# Sequence changes in an antibody Fv against an ArsR family regulator

The target is a DNA-binding transcriptional ArsR family regulator from Brevundimonas.

Target sequence: MDMAVVMMGFSALSTLSRVEILRLLAKEAPPEGMKSGDIAKKLGVAQNTLSTQLMMLSHARLVQYQRDGRSILYRVDQENLQALSDFLLKECGGEATSKPTRKAA

Starting antibody Fv, VH and VL: VH: DVQLVESGGGLVQPGGSLRLSCTVSGITVSSNSFTWVRQAPGKGLEYIGYISKKGKTDYADSVKGRFTISKDTSKNTVYLQMNSLRAEDTAVYYCARPDGNIFGLALWGQGTLVTVSS VL: DIQMTQSPSTLSASVGDRVTITCQSSQNDDGDNHVSWYQQKPGKAPKLLIYWAKFLQSGVPSRFSGSGSGTEFTLTISSLQPDDFATYYCAGEYDDSPLTFGQGTKLEIK

Everything reported here, structures and outcomes alike, was computed with a structure prediction model rather than measured, and real binding may differ. Residues are numbered sequentially along each chain.

1. The first step made the changes D95K + P98K in CDR-L3 of VL. Predicted affinity fell sharply, and the starting design was kept. VL Asp95 had formed a salt bridge with target Lys35 and a hydrogen bond to the backbone of Ile72, while VL Pro98 had packed against Arg70. Neither new lysine was placed with confidence. A likely reason is charge: both lysines faced a basic part of the target, where they would be repelled.

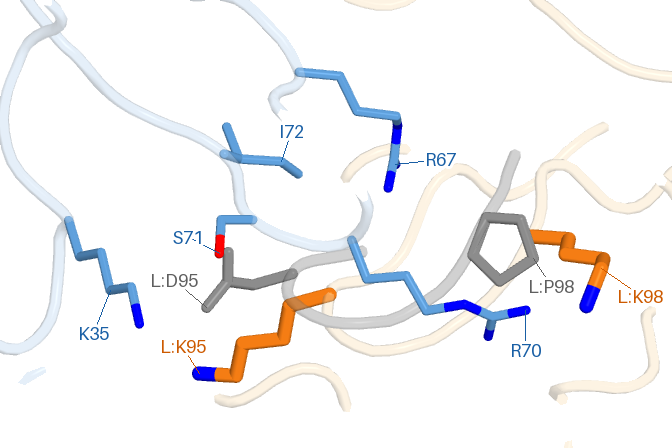
Close-up of VL D95K + P98K near target Lys35, Arg67, Arg70, Ser71 and Ile72, with the old side chains in gray, the new ones in orange and the target's residues in blue. In every panel, a dashed line is a polar contact in that particular model; a bond that most other predictions lack is treated as absent in the text.

2. Two CDR-H2 changes in VH, Y50R + Y59F, were made on the starting design. Predicted affinity fell, so neither was kept. VH Tyr50 had packed on target Arg67 and hydrogen-bonded to the backbone of Arg67 and Gly69. Arg50 still packed on Arg67 but lost those hydrogen bonds and set two positive charges close together, which probably hurt. Residue 59 held its backbone hydrogen bond to Arg70 as either Tyr or Phe, so its contacts explain little.

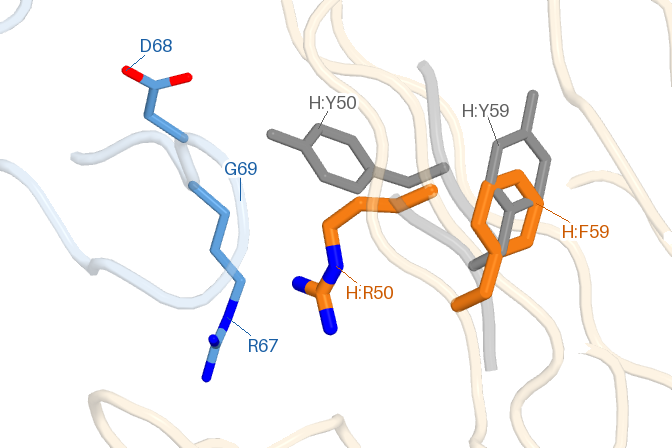
Close-up of VH Y50R + Y59F near target Arg67, Asp68 and Gly69.

3. This step combined VH S52D, in CDR-H2, with VL D30I, in CDR-L1. Predicted affinity fell, and the starting design remained the best so far. VH Ser52 had made only slight contact with target Arg67; Asp52 came close to Asp68, and the like charges plausibly repelled each other. VL Ile30 lost most of the packing that Asp30 had made on Gln47. The backbone hydrogen bond from VH Tyr59 to Arg70 also disappeared.

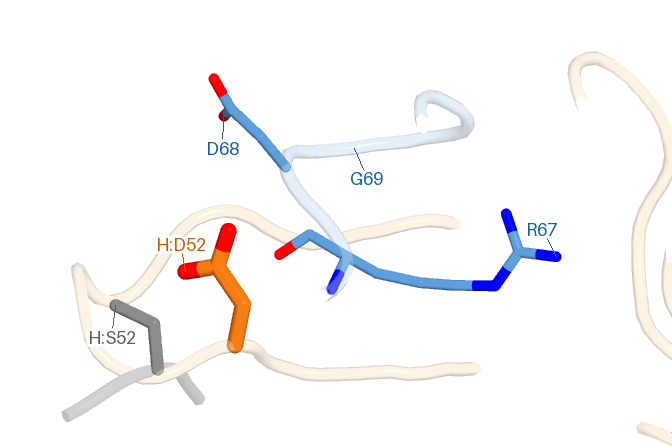
Close-up of VH S52D near target Arg67, Asp68 and Gly69.

4. Four changes were made together: VH Y50W + F103E and VL Y51W + S97A. Predicted affinity dropped by a large margin, and none was carried forward. VH Phe103, in CDR-H3, had packed on target Tyr65, Ile72 and Tyr74, and VL Tyr51 had hydrogen-bonded to His59. VL Ser97 had used its backbone to bond Arg67. The model could not settle any of the four new residues. Placing a charged glutamate where an aromatic ring had packed may have contributed.

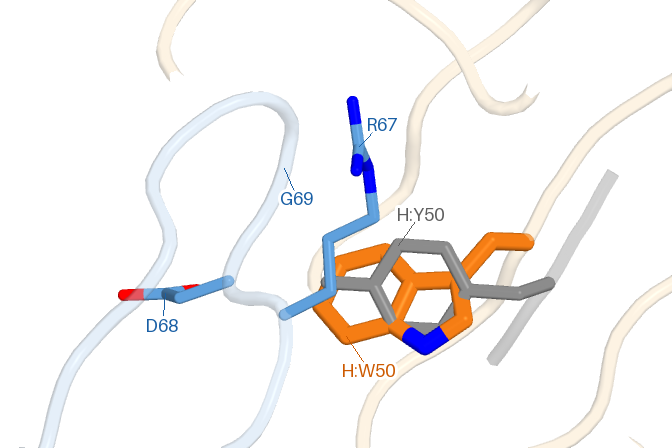
Close-up of VH Y50W near target Arg67, Asp68 and Gly69.

5. The changes here were VH G104F, in CDR-H3, and VL D96I + P98Y, in CDR-L3. Predicted affinity again fell sharply, leaving the starting design in place. VL Asp96 had paired with target Lys35 through a salt bridge and with Arg70 backbone to backbone; isoleucine cannot supply the negative charge, a probable part of the loss. VH Gly104 had only grazed Tyr65. All three replacements were left without a reliable position.

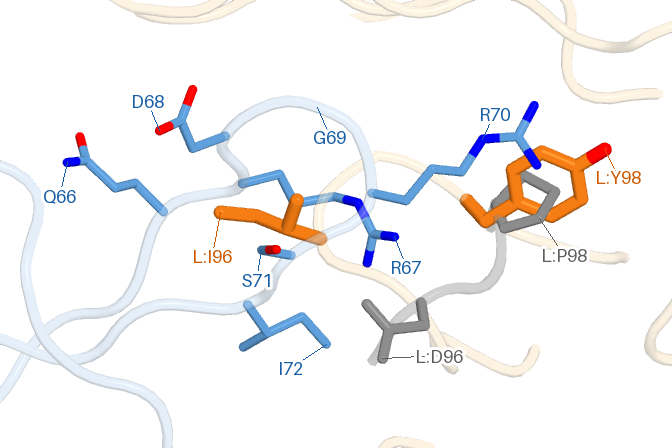
Close-up of VL D96I + P98Y, laid onto the earlier design's pose, near target Gln66, Arg67, Asp68, Gly69, Arg70, Ser71 and Ile72.

6. VH S52N, in CDR-H2, was paired with VL Y94F, in CDR-L3. Predicted affinity rose, and both changes were carried forward. VH Asn52 hydrogen-bonded to the backbone of target Arg67, which Ser52 had hardly contacted. VL Phe94 made a backbone hydrogen bond to Arg67, where Tyr94 had made only light contacts. The uncharged, polar asparagine probably suited this spot, though the two contributions cannot be separated.

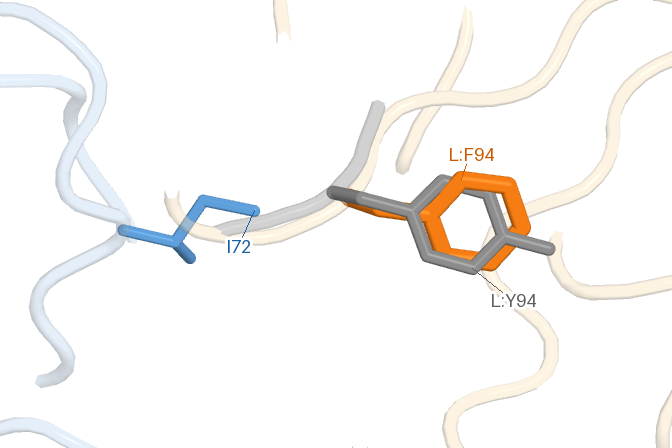
Close-up of VL Y94F near target Ile72.

7. On this updated design, two neighboring CDR-H3 residues were altered, VH F103L + G104Y. Predicted affinity fell steeply, and the changes were dropped. VH Leu103 still packed on target Tyr65 and Ile72, and Tyr104 packed on Tyr65. Elsewhere, however, the new Asn52 hydrogen bond, the salt bridge from VH Asp99 to Arg61 and the backbone pairing of VH Gly100 with Tyr65 were all lost. The bulk added at position 104 may have shifted the loop.

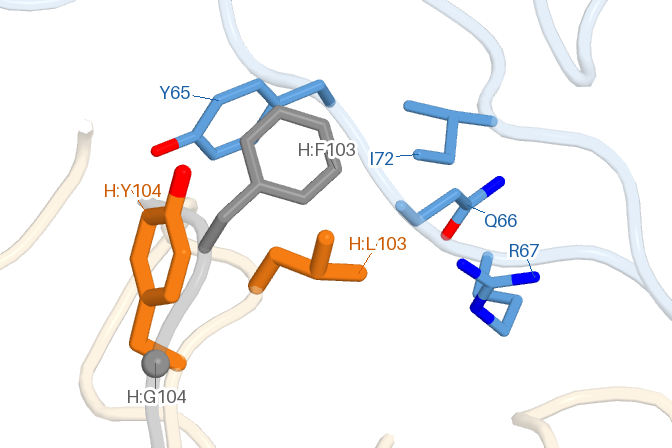
Close-up of VH F103L + G104Y, with the old binder laid onto the new pose, near target Tyr65, Gln66, Arg67 and Ile72.

8. The next combination was VH Y50W + F103H with VL S97G. Its predicted affinity was far lower, and the design from step 6 stood. In that design VH Tyr50 packed on target Arg67 and hydrogen-bonded to the backbone of Gly69, while Phe103 packed on Tyr65, Ile72 and Tyr74. None of the new residues had a dependable position. The contacts therefore do not show which change did the damage.

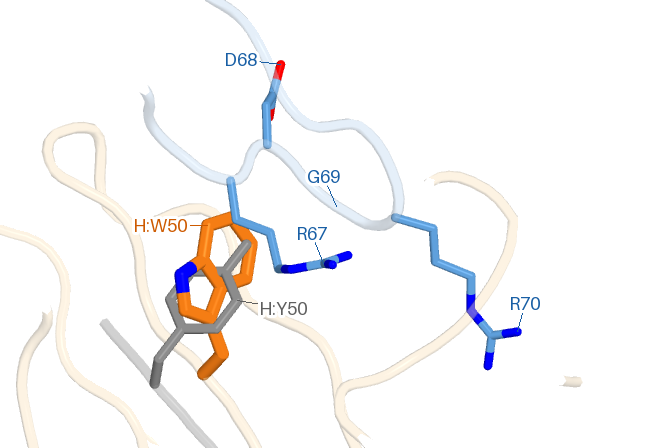
Close-up of VH Y50W near target Arg67, Asp68, Gly69 and Arg70.

9. Four changes followed, VH Y50S + F103I and VL Y51P + D96Y. Predicted affinity fell heavily, and all were discarded. VH Ser50 and VL Pro51 kept no steady contact with the target, and VH Ile103 packed only on Tyr65. VL Tyr96 retained a hydrogen bond to Lys35 but not the salt bridge, and neighboring VL Asp95 lost its own salt bridge with that lysine. The loss of aromatic and charged contacts together probably explains the size of the drop.

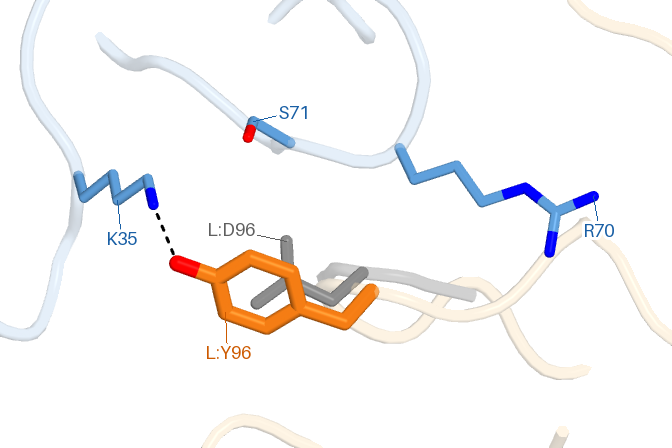
Close-up of VL D96Y near target Lys35, Arg70 and Ser71.

10. In VH, D58T in CDR-H2 was combined with D99M in CDR-H3. Predicted affinity fell, so the best design so far was unchanged. VH Asp58 had formed a salt bridge with target Arg70, and Asp99 one with Arg61. Thr58 packed on Gly69 instead, and Met99 made little contact. New hydrogen bonds, including one from VH Lys53 to Gln64, evidently did not compensate for the loss of two opposite-charge pairs.

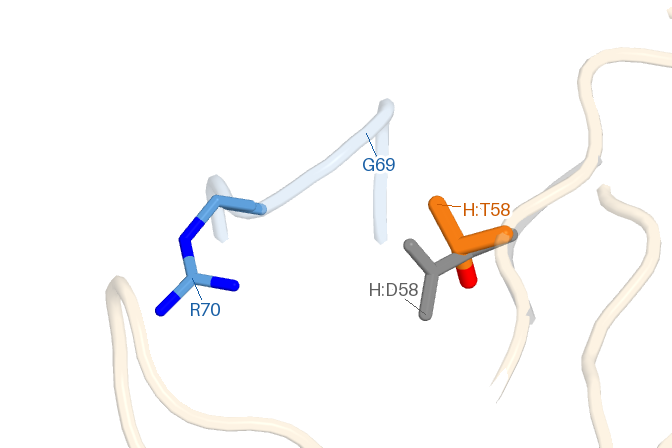
Close-up of VH D58T near target Gly69 and Arg70.

11. VH N101H, in CDR-H3, was tried with VL G31R, in CDR-L1. Predicted affinity rose, and both changes entered the best design so far. VH His101 kept the hydrogen bond to target Asp77 and the packing on Arg61 and added packing on Gln64, although hydrogen bonds to Arg61 and the backbone of Val63 were lost. VL Arg31 packed on Asn48, where Gly31 had offered no side chain. The larger contact surfaces may account for the gain.

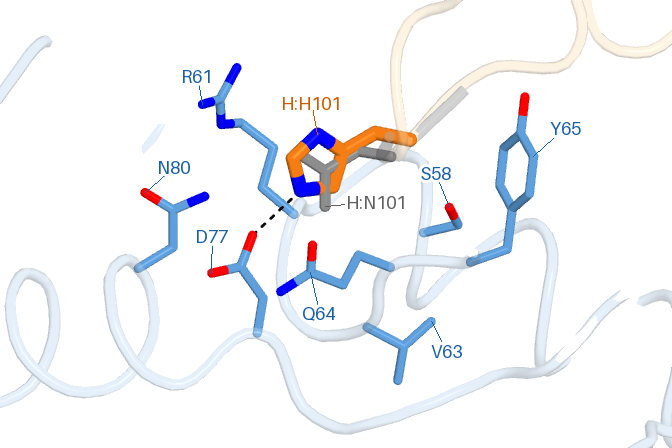
Close-up of VH N101H near target Ser58, Arg61, Val63, Gln64, Tyr65, Asp77 and Asn80.

12. Three changes were combined, VH P98F + F103G in CDR-H3 and VL H34R in CDR-L1. Predicted affinity rose, and all three were kept. VH Gly103 gave up the packing of Phe103 on target Tyr65 and Ile72, but Phe98 now packed on Tyr65. VL Arg34 packed on Tyr65 and Ile72 and kept the hydrogen bond to Tyr74. These contacts probably replaced those of Phe103. The gain came despite the loss of the salt bridge between VH Asp58 and Arg70.

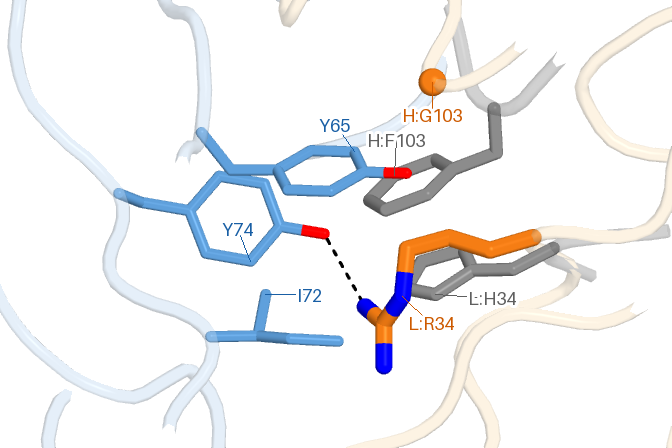
Close-up of VL H34R and VH F103G near target Tyr65, Ile72 and Tyr74.

13. This step changed VH Y50R + H101Y and VL D30N + R34Y. Predicted affinity fell sharply, and the design from step 12 was retained. VH His101 had bonded to target Arg61 and Asp77, and VL Arg34 had packed on Tyr65 and Ile72. No new side chain was confidently placed. Arg50 may again have suffered from the nearby positive charge of Arg67, but the other three changes could matter as much.

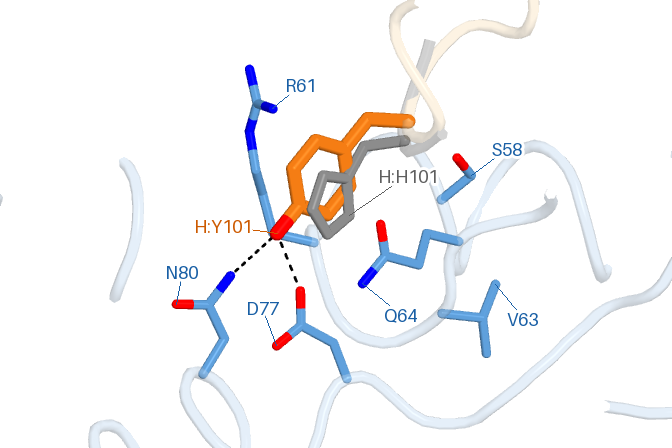
Close-up of VH H101Y near target Ser58, Arg61, Val63, Gln64, Asp77 and Asn80.

14. VH N52T was joined by three VL changes, D32G + D95A + D96E. Predicted affinity fell, and nothing was carried forward. VH Thr52 packed on target Gln66 but lost the hydrogen bond to the backbone of Arg67. VL Ala95 could no longer pair with Lys35, a likely cost. VL Glu96 gained a salt bridge with Arg70 but lost its backbone hydrogen bonds there, and the salt bridge from VL Asp1 to Arg70 was also lost.

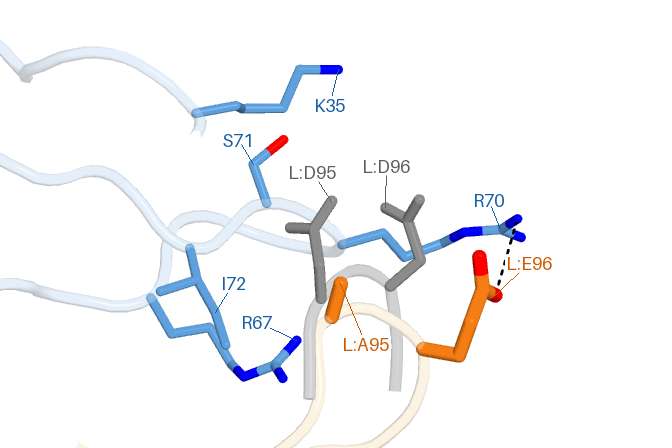
Close-up of VL D95A + D96E near target Lys35, Arg67, Arg70, Ser71 and Ile72.

15. Four VL changes were made, R31G + N33Y in CDR-L1 and E93D + D95E in CDR-L3. Predicted affinity rose, and all four were adopted. VL Tyr33 packed on target Ser51, Thr52 and Met55, where Asn33 had no steady contact. Asp93 kept the salt bridge with Arg67, and Glu95 kept the one with Lys35 while adding packing on Ser71. The new aromatic contact may have outweighed the contacts lost with Arg31, which had packed on Gln47.

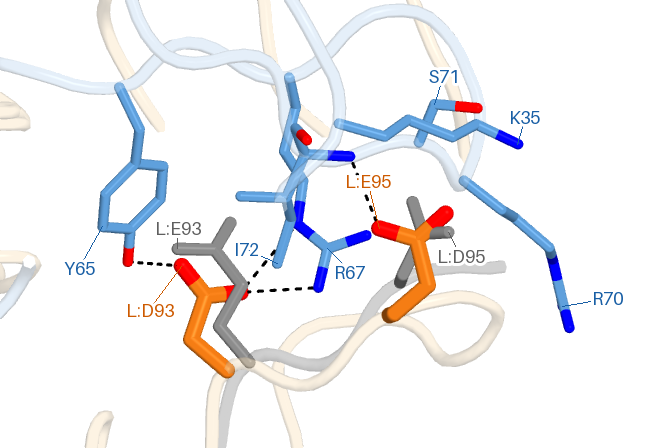
Close-up of VL D95E + E93D near target Lys35, Tyr65, Arg67, Arg70, Ser71 and Ile72.

16. The changes F55S, in CDR-L2, and D93Y, in CDR-L3, were made in VL. Predicted affinity fell by a large margin, and both were rejected. VL Phe55 had packed on target Met55 and His59; Ser55 only brushed His59. VL Tyr93 packed on Tyr65 and Ile72 but lost the salt bridge with Arg67. Losing a nonpolar contact and a charge pair at once probably weakened the modelled interface, though their shares are unknown.

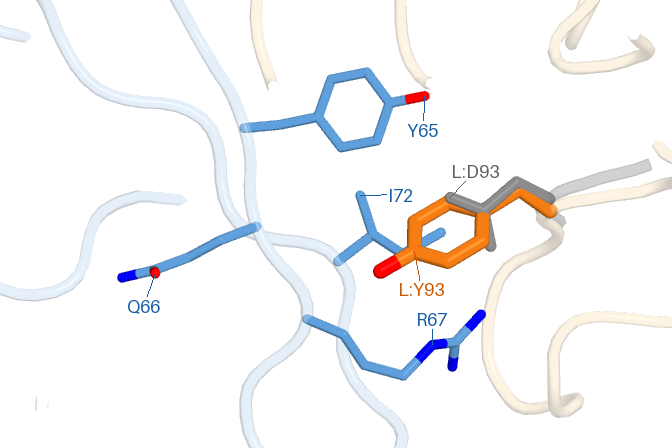
Close-up of VL D93Y near target Tyr65, Gln66, Arg67 and Ile72.

The best design overall was the one from step 15, with predicted affinity far above that of the starting design.

Final antibody Fv, VH and VL: VH: DVQLVESGGGLVQPGGSLRLSCTVSGITVSSNSFTWVRQAPGKGLEYIGYINKKGKTDYADSVKGRFTISKDTSKNTVYLQMNSLRAEDTAVYYCARFDGHIGGLALWGQGTLVTVSS VL: DIQMTQSPSTLSASVGDRVTITCQSSQNDDGDYRVSWYQQKPGKAPKLLIYWAKFLQSGVPSRFSGSGSGTEFTLTISSLQPDDFATYYCAGDFEDSPLTFGQGTKLEIK

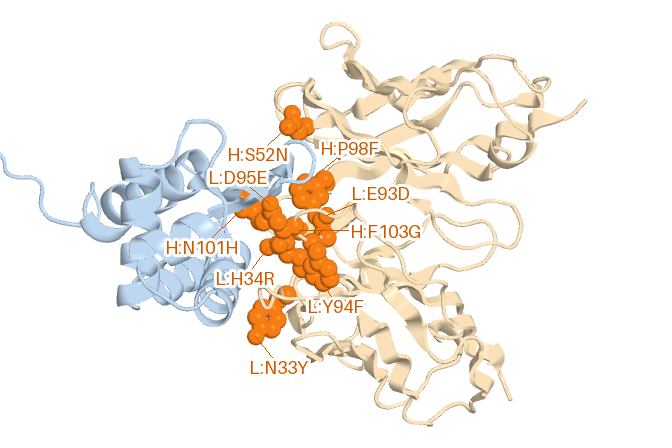
The whole final complex, with the target in pale blue, the binder in pale orange and the side chains that differ from the start shown as orange spheres.

## What this target wants from a binder

The predictions favor acidic side chains in CDR-L3 facing the target's basic residues. At VL 93 and 95, Asp and Glu both appeared in improving designs, pairing with Arg67 and Lys35, whereas Tyr at 93 and Lys or Ala at 95 accompanied losses. Asp was also the best residue tried at VL 96. In CDR-H2, Tyr50 is best kept, since Arg, Trp and Ser all came with falls, and position 52 favors Asn over Asp or Thr. The salt bridge of VH Asp58 seems dispensable, as it was absent from the final design.

Around target Met55 and His59, the predictions favor aromatic side chains from VL: Tyr33, Tyr51, Trp52 and Phe55. Near Tyr65, Phe98 of VH and Arg34 of VL served well together, with Gly at VH 103; His at VH 101 suited the patch formed by Arg61, Gln64 and Asp77. What to avoid is added positive charge beside Lys35, Arg67 and Arg70, negative charge beside Asp68, and the loss of aromatic packing near Met55. Every step combined changes, so each of these preferences remains tentative until the changes are tested singly.